# Editing a minibinder against a putative pre-16S rRNA nuclease

The starting design is a 63-residue minibinder with three helices, the second and third of which lie against its target, a putative pre-16S rRNA nuclease. All structures and effects described here are a model's predictions, plausible but untested by experiment.

Target sequence: MSALALDVGSKRIGVALGDPSETFAFPLPTIERTNLRADIARIRALVEEHGVRDLVVGDPLALDGTRKLAAERIDAFVAQLQSAIPVAIHRIDERMTSAQANKALLAADLSRERRKRSVDAFAAVLILESYQARRRRERERSS

Starting design: PRYLTDEEWYEKMKRRLEEHPGKPGLVLVEALSDAIDNTPLSEEEAGKKWLRIAQAVVEDIQQ

Backbone model:
């Protein structure tokens, strides 16, 4: 079973695909947003292409855990996903993921332009890895 | 500038993953960026090829 993670920004959506063992997160090309209907259709195509059963969406809470305007916009996006795509949707706290992604990319000898393209994809990878770690902890408690 | 072949992509990804076993996500992100920048293919087709190759490399390493 594969999960697809989304880092939903105002201009771009970072995308990562999980392997069936829930061990690796593969970044996919970033979606350049155009309009909500088209954005949802592109995500649905990926879900169908890869047999995705779980969507994982980053939840951009403030550092103190309170919700911000960005989180409200993500709520609306998730509602549209739920109405359009018949899969389970999960939320993952991403408060630090973009900063972590950018810091790691600066340490990895990448050009400024490559870093800009890569940060959204790596943020999606971090979101998915967090989900996979949560899944592993849940399985361990159940055994 | 010369484009990498599929085999060169495979070997580069495998080498980098083996060199950085604690950071597979970063290696895979670097590989995606390279695939997009270093191919005559469209971004969509490069992404599909990259994913296929990356999945094969991961399976190889897990053996």
């Amino acid at each position: 079973m594969s999960a697809l993670a989304l880092d939903v920004g105002s201009k771009r959506i970072g995308v990562a695909l999980g392997d069936p063992s829930e061990t690796f997160a593969f970044p996919l090309p970033t979606i350049e947003r155009t309009n909500l209907r088209a954005d949802i259709a592109r995500i649905r195509a990926l879900v169908e292409e890869h047999g995705v059963r779980d969507l994982v969406v980053g939840d951009p809470l403030a550092l103190d855990g309170t919700r911000k305007l960005a989180a409200e916009r993500i709520d609306a996006f998730v509602a549209q996903l739920q109405s359009a795509i018949p899969v389970a949707i999960h939320r993952i706290d991403e408060r630090m993921t973009s900063a972590q992604a950018n810091k790691a990319l600066l340490a990895a000898d990448l050009s400024r332009e490559r870093r800009k393209r890569s940060v959204d994809a790596f943020a999606a990878v971090l979101i998915l890895e967090s989900y996979q770690a949560r899944r592993r902890r849940e399985r361990e408690r159940s055994s | 500038p010369r484009y990498l072949t599929d085999e060169e992509w495979y070997e580069k990804m495998k080498r980098r993953l083996e060199e950085h076993p604690g950071k597979p996500g970063l290696v895979l992100v670097e590989a995606l960026s390279d695939a997009i920048d270093n191919t005559p293919l469209s971004e969509e087709e490069a992404g599909k090829k990259w994913l296929r190759i990356a999945q094969a490399v991961v399976e190889d390493i897990q053996q």

Much of the interface is nonpolar. Binder Pro24, Val58 and Gln62 gather around target Phe24, while binder Leu28, Leu51, Ala54, Gln55 and Val58 surround target Phe26. Binder Leu28, Val29, Leu32 and Trp50 meet target Pro27, and binder Leu26 and Val29 reach target Phe122. Further along helix 2, Asp34 and Asp37 form salt bridges with target Arg114, and Asp37 also pairs with target Arg117.

Each round edits the current lead, the best design so far. Residues belong to the binder unless marked as the target's.

1. The first round applies p.Asp34Trp/p.Asn38Asp/p.Leu51Trp. Asp34 pairs with target Arg114, loop residue Asn38 grazes it, and Leu51 rests on target Phe26 and Leu28. The edits are predicted to weaken binding greatly. Trp34 lies against the arginine while Asp38 takes over the salt bridge. Trp51 meets target Leu17, Phe26 and His50, hydrogen-bonding to the last, but Gln55 leaves target Phe26. Despite further contacts gained by Glu30 and Ile36, the large rings may distort the fit.

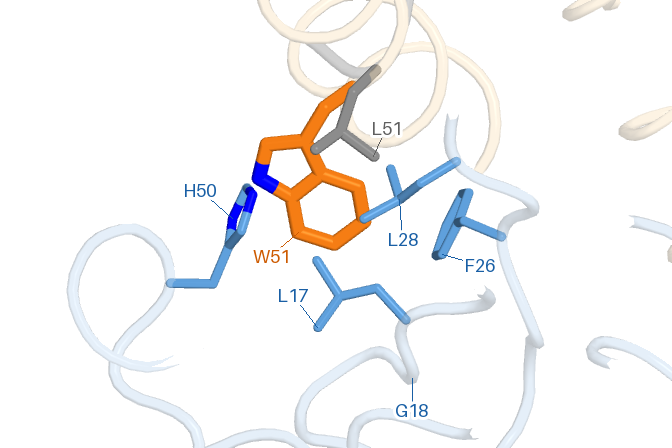
The p.Leu51Trp edit beside target Leu17, Phe26, Leu28 and His50, with the old side chain gray, the new one orange and target residues blue. In every panel, a dashed line is a polar contact in that particular model; the text follows the consensus of the predictions, so the two can differ.

2. In p.Glu30Phe/p.Leu32Met/p.Ala54Tyr, the outgoing Glu30 skims target Ala108, Leu32 touches target Pro27 and Leu28, and Ala54 faces target Phe26. This variant is far less likely to bind, by the model, and has no reliable placement on the target. Tyrosine may not fit where a methyl group sat, though any of the edits could be responsible.

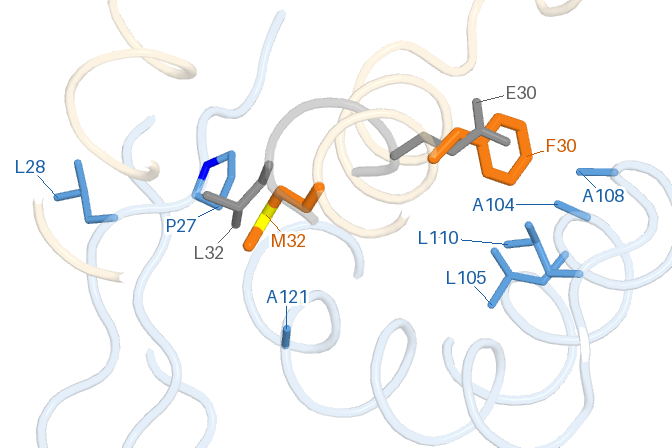
The p.Glu30Phe/p.Leu32Met edits near target Pro27, Leu28, Ala108 and Leu110.

3. Next comes p.Leu32Met/p.Glu43Gly/p.Val58Met. Leu32 lies on target Pro27 and Leu28, Glu43 just reaches target Pro29, and Val58 spans target Phe24 and Phe26. Binding is predicted to weaken. Both methionines retain the old partners, and Met32 adds target Pro29. Leu26 and Val29 gain neighbors, but Pro24 loses target Phe24. The longer side chains may shift the binder, or glycine may loosen helix 3.

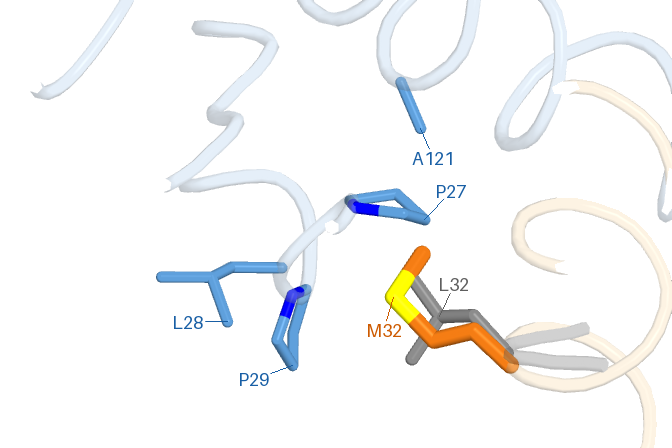
The p.Leu32Met edit with target Pro27, Leu28, Pro29 and Ala121.

4. A single edit, p.Pro24Arg, replaces the helix 2 proline that leans on target Phe24. Predicted binding is essentially unchanged, and the starting design remains the current lead. Arginine touches the same ring, suggesting that its long side chain can stand in for proline's nonpolar surface.

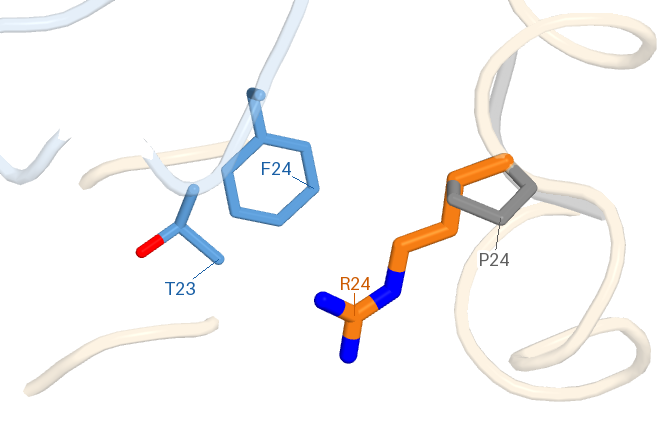
The p.Pro24Arg edit beside target Thr23 and Phe24.

5. With p.Leu28Phe/p.Val29Asp/p.Leu51Gln, the round alters Leu28 on target Phe26 and Pro27, Val29 on target Pro27, Ser118 and Phe122, and Leu51 on target Phe26 and Leu28. By the model, binding becomes much less likely, and no dependable arrangement emerges. Aspartate is a natural suspect, since burying a charge among nonpolar groups is costly, but its effect is not isolated.

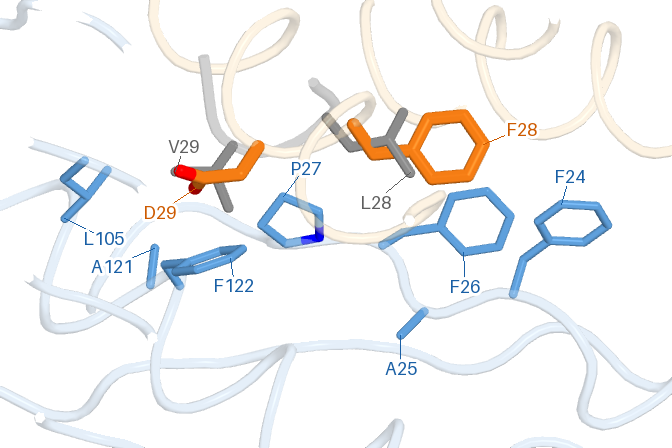
The p.Leu28Phe/p.Val29Asp edits among target Phe24, Phe26, Pro27 and Phe122.

6. The pair p.Glu30Leu/p.Gln62Leu replaces a glutamate that hardly reaches target Ala108 and a glutamine resting on target Phe24. It is predicted to strengthen binding, and both edits enter the current lead. Leu30 settles against target Ala108 and Leu110, and Leu62 keeps the aromatic contact, although Leu32 loses target Leu28. Leucine probably suits these nonpolar surfaces better than polar groups do; the share owed to each edit is unknown.

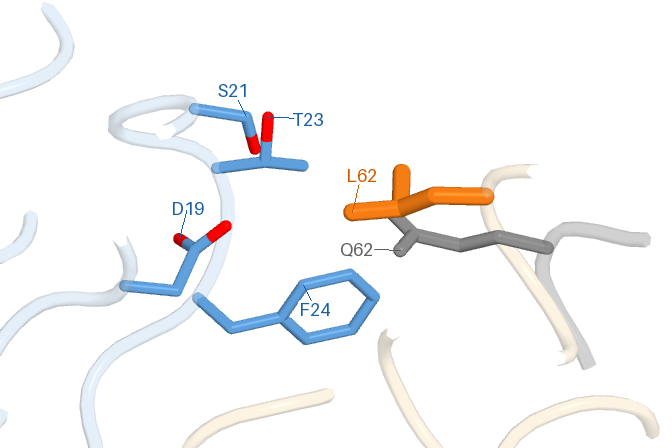
The p.Gln62Leu edit near target Asp19, Ser21, Thr23 and Phe24.

7. Aromatic rings arrive with p.Pro24Trp/p.Leu28Tyr/p.Val58Phe. Pro24 touches target Phe24, Leu28 meets target Phe26 and Pro27, and Val58 contacts both phenylalanines. The set is predicted to weaken binding sharply, leaving the binder's position uncertain. The target's rings may need the space that the new ones would fill.

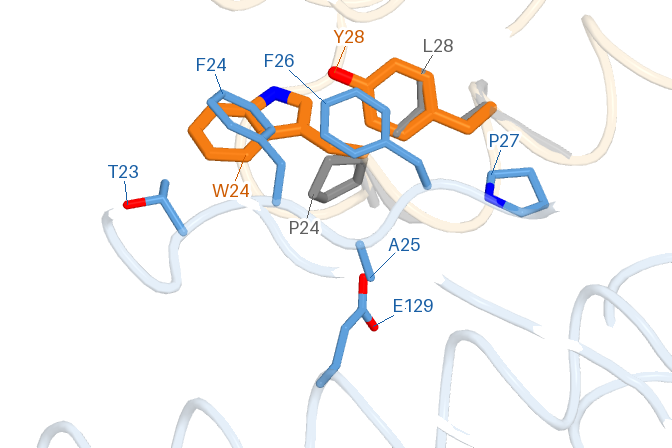
The p.Pro24Trp/p.Leu28Tyr edits with target Phe24, Phe26, Pro27 and Glu129.

8. The edits p.Leu17Tyr/p.Leu32Gly change Leu17 in helix 1, at the fringe of target Phe24, and Leu32, which sits on target Pro27. The model finds this design much less likely to bind and cannot place it with confidence. Glycine removes a packing side chain and may destabilize helix 2, while tyrosine could crowd the binder's own fold.

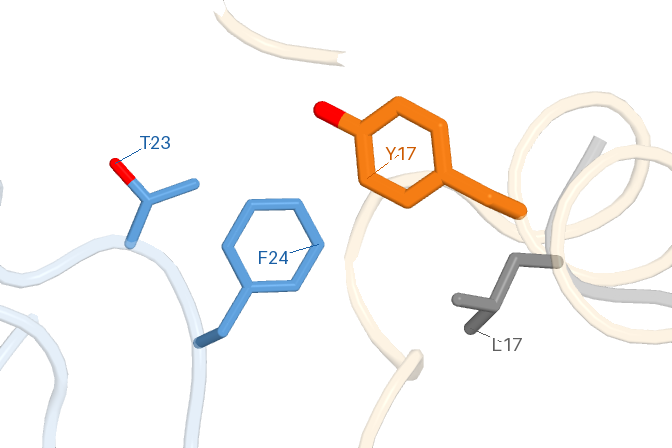
The p.Leu17Tyr edit near target Thr23 and Phe24.

9. On helix 3, p.Leu51Trp/p.Ala54Ile enlarges two neighbors of target Phe26, of which Leu51 also touches target Leu28. A large weakening of binding is predicted, with no trustworthy contacts to inspect. As in rounds 1 and 2, there may be too little room around this target ring.

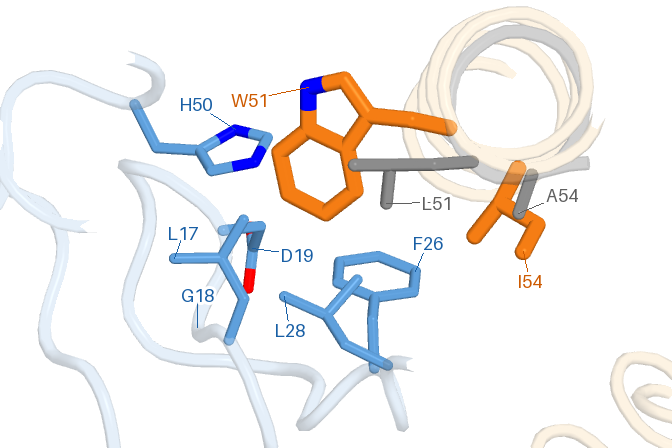
The p.Leu51Trp/p.Ala54Ile edits beside target Leu17, Phe26, Leu28 and His50.

10. This round combines p.Pro24Arg/p.Gly47Glu/p.Val58Ala. Pro24 lies on target Phe24, Gly47 brushes target Pro29, and Val58 bridges target Phe24 and Phe26. The result is more likely to bind, by the model, and becomes the current lead. Arg24 and Ala58 keep the old partners, and Glu47 rests on target Pro29. Leu17 and Ile61 now close on target Phe24, and Leu62 reaches target Thr23. Alanine may let the helices approach more closely, though Glu47 could also contribute; Arg24 alone made little difference in round 4.

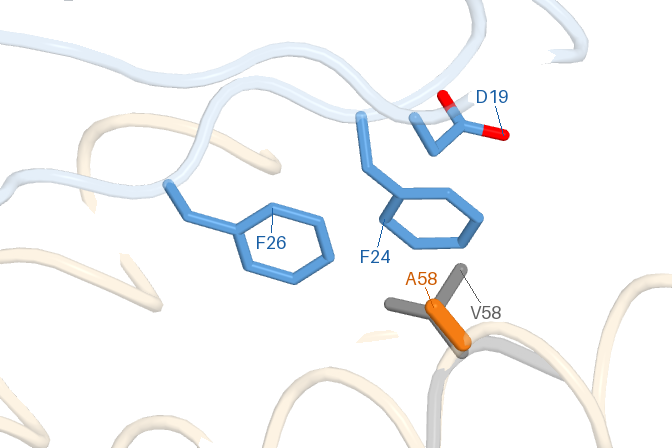
The p.Val58Ala edit with target Asp19, Phe24 and Phe26.

11. On its own, p.Leu32Arg puts a charged residue in place of the leucine on target Pro27. The edit is predicted to strengthen binding and is carried forward. Arginine touches the same proline and gains no salt bridge to the target, so the contacts do not explain the improvement. Its stem may preserve the packing while its charged tip stays in water.

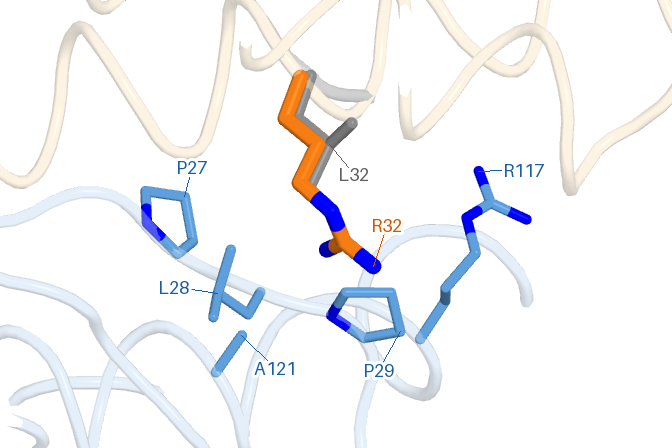
The p.Leu32Arg edit near target Pro27, Pro29, Arg117 and Ala121.

12. The set p.Gly25Arg/p.Ser33Leu/p.Trp50Glu alters Gly25, whose backbone hydrogen-bonds to target Glu129, Ser33, which hydrogen-bonds to target Arg114, and Trp50, which covers target Pro27. Binding is far less likely, by the model, and no settled complex appears. Each edit has a plausible cost: arginine needs more room than glycine, leucine lacks serine's hydroxyl, and glutamate replaces a broad ring with a charge.

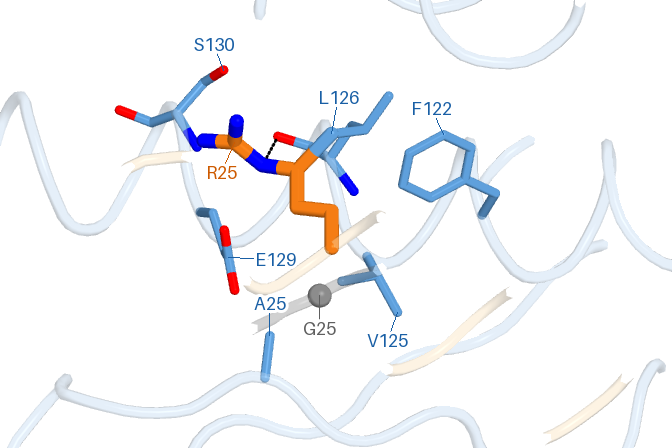
The p.Gly25Arg edit among target Ala25, Phe122, Val125 and Glu129.

13. In p.Leu26Val/p.Ala58Trp, the leucine on target Phe122 shrinks and the alanine against target Phe24 and Phe26 grows. Together they are predicted to weaken binding severely, and the binding geometry is unresolved. Tryptophan may block the close approach seen in round 10, while valine may fall short of its partner.

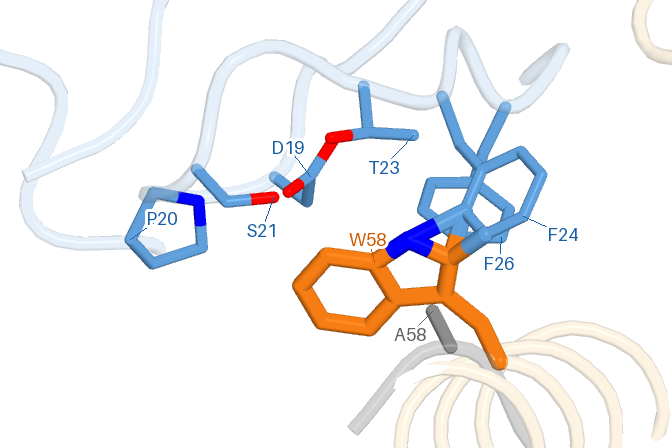
The p.Ala58Trp edit beside target Asp19, Thr23, Phe24 and Phe26.

14. The round applies p.Lys23Gln/p.Arg24Pro/p.Arg32Tyr. Loop residue Lys23 has no consistent partner, Arg24 meets target Phe24, and Arg32 meets target Pro27. By the model, this variant is less likely to bind. The replacements repeat that contact pattern, and Leu28, Val29 and Trp50 even add target Phe24, Val125 and Phe26, respectively. The contacts leave the decline unexplained, although removing three positive charges might matter.

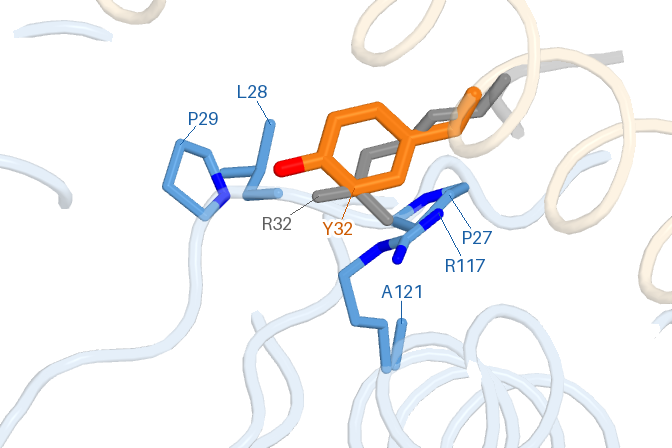
The p.Arg32Tyr edit with target Pro27, Pro29, Arg117 and Ala121.

15. With p.Gly25Arg/p.Arg32Ile, the edits fall on the glycine hydrogen-bonded to target Glu129 and the arginine on target Pro27. Predicted binding weakens greatly, and the model offers no credible placement. Arg25 recurs from round 12 and may obstruct the backbone's approach, but isoleucine could be damaging too.

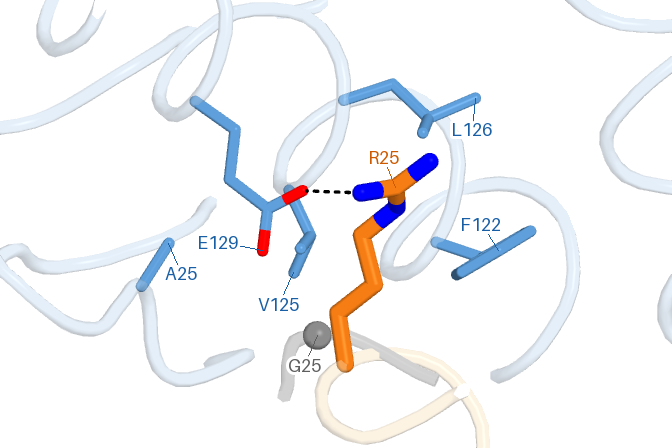
The p.Gly25Arg edit near target Phe122, Val125, Leu126 and Glu129.

16. The lone edit p.Arg32Val shortens the side chain lying on target Pro27. It makes the design far less likely to bind, by the model. Valine scarcely reaches the proline, and a new hydrogen bond from Ser33 to target Arg117 does not compensate. A short residue branched next to the backbone probably serves both the contact and the helix less well than leucine or arginine.

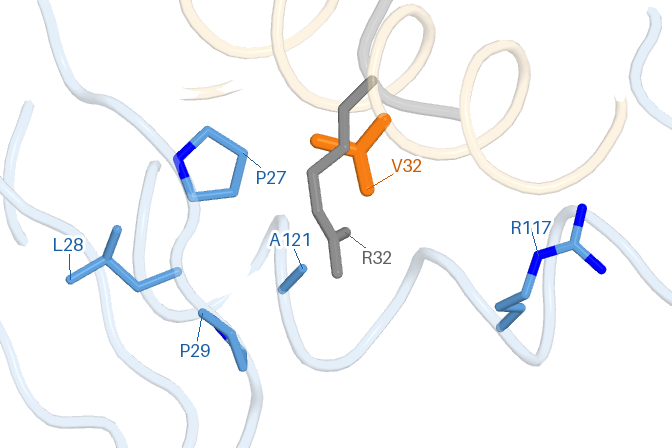
The p.Arg32Val edit beside target Pro27, Pro29, Arg117 and Ala121.

17. The pair p.Arg24Met/p.Ala58Leu changes two residues on target Phe24, with Ala58 also touching target Phe26. It is predicted to weaken binding substantially. Both retain their partners, Leu58 adds target Asp19, and Trp50 gains target Phe26. However, Leu17 and Ile61 lose target Phe24, and Leu62 loses target Thr23. These very contacts appeared in round 10, which suggests that bulk at position 58 props the surfaces apart.

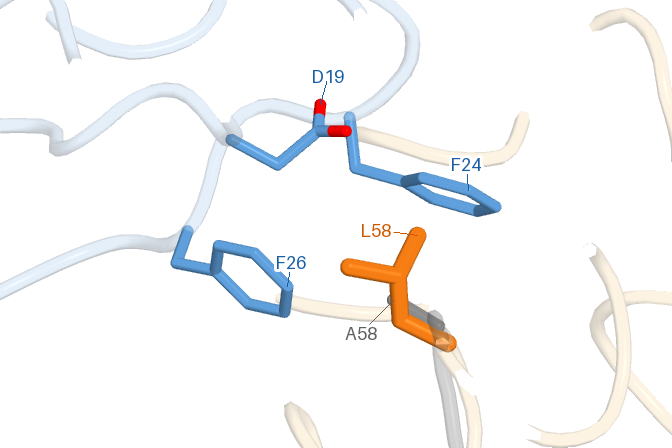
The p.Ala58Leu edit with target Asp19, Phe24 and Phe26.

18. In p.Glu47Trp/p.Ile61Tyr, rings replace Glu47 on target Pro29 and Ile61 on target Phe24. The model rates binding as less likely. Trp47 covers target Leu28 as well as Pro29, and Tyr61 keeps its predecessor's partner. Nothing in these contacts accounts for the loss, which may reflect how the rings fit the binder itself.

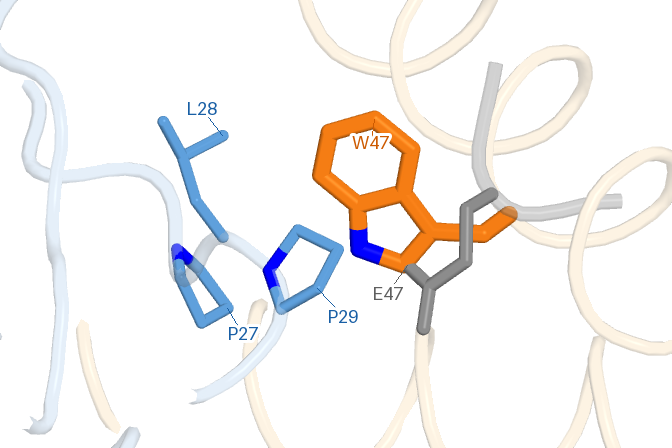
The p.Glu47Trp edit near target Pro27, Leu28 and Pro29.

19. The edits p.Asp37His/p.Glu47Phe replace Asp37, which lies against target Arg114 and forms salt bridges with it and target Arg117, and Glu47, on target Pro29. The variant is about as likely to bind, by the model, so the current lead stands. His37 still touches target Arg114 but loses the salt bridges. Phe47 meets target Leu28 and Pro29, and Glu43 pairs with target Arg117, possibly offsetting that loss.

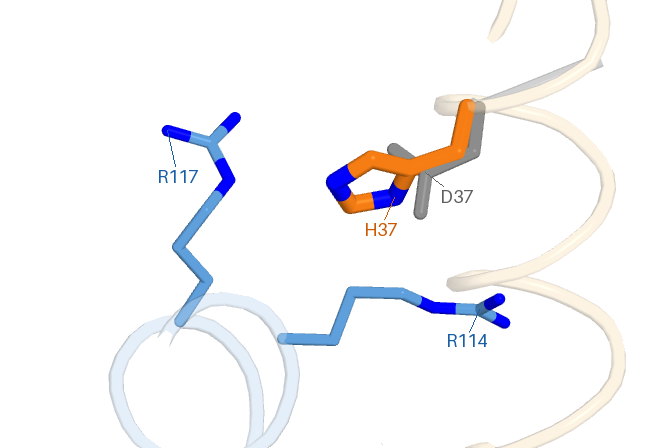
The p.Asp37His edit beside target Arg114 and Arg117.

The best design overall is the one from round 11, carrying p.Pro24Arg/p.Glu30Leu/p.Leu32Arg/p.Gly47Glu/p.Val58Ala/p.Gln62Leu. By the model, it is far more likely to bind than the starting design, and its interface is predicted with confidence.

Final design: PRYLTDEEWYEKMKRRLEEHPGKRGLVLVLARSDAIDNTPLSEEEAEKKWLRIAQAVAEDILQ

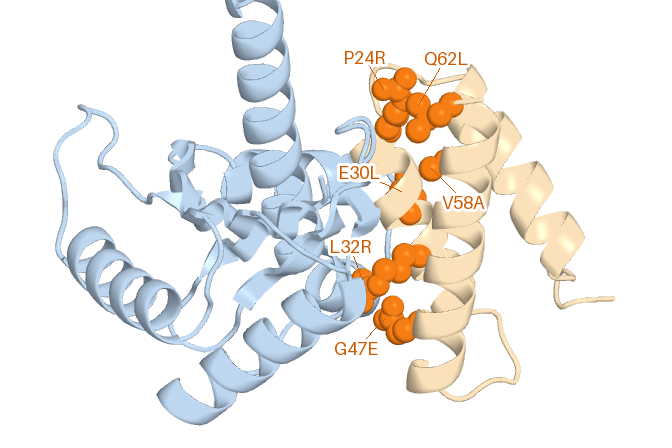
The final complex, with the target pale blue, the binder pale orange and side chains that differ from the start as orange spheres.

The predictions favor a close, largely nonpolar fit around target Phe24, Phe26 and Pro27. Small alanines at binder positions 54 and 58 appear to leave room for the target's rings, while Leu17, Leu28, Trp50, Leu51, Ile61 and Leu62 enclose them. Position 24 accepts proline or arginine. At position 32, single edits favor arginine over leucine, and strongly over valine.

Around that center, the predictions favor aliphatic side chains at binder positions 26, 29 and 30 for target Phe122, Ala108 and Leu110, and a side chain at position 47 that reaches target Pro29. Gly25 offers its backbone to target Glu129, while Ser33, Asp34 and Asp37 supply polar partners for the patch formed by target Arg114 and Arg117, although Asp37 may be replaceable. The changes to avoid, inferred mostly from combined edits, are added bulk at positions 25, 28, 51, 54 and 58, negative charge at 29 or 50, and a short side chain at 32.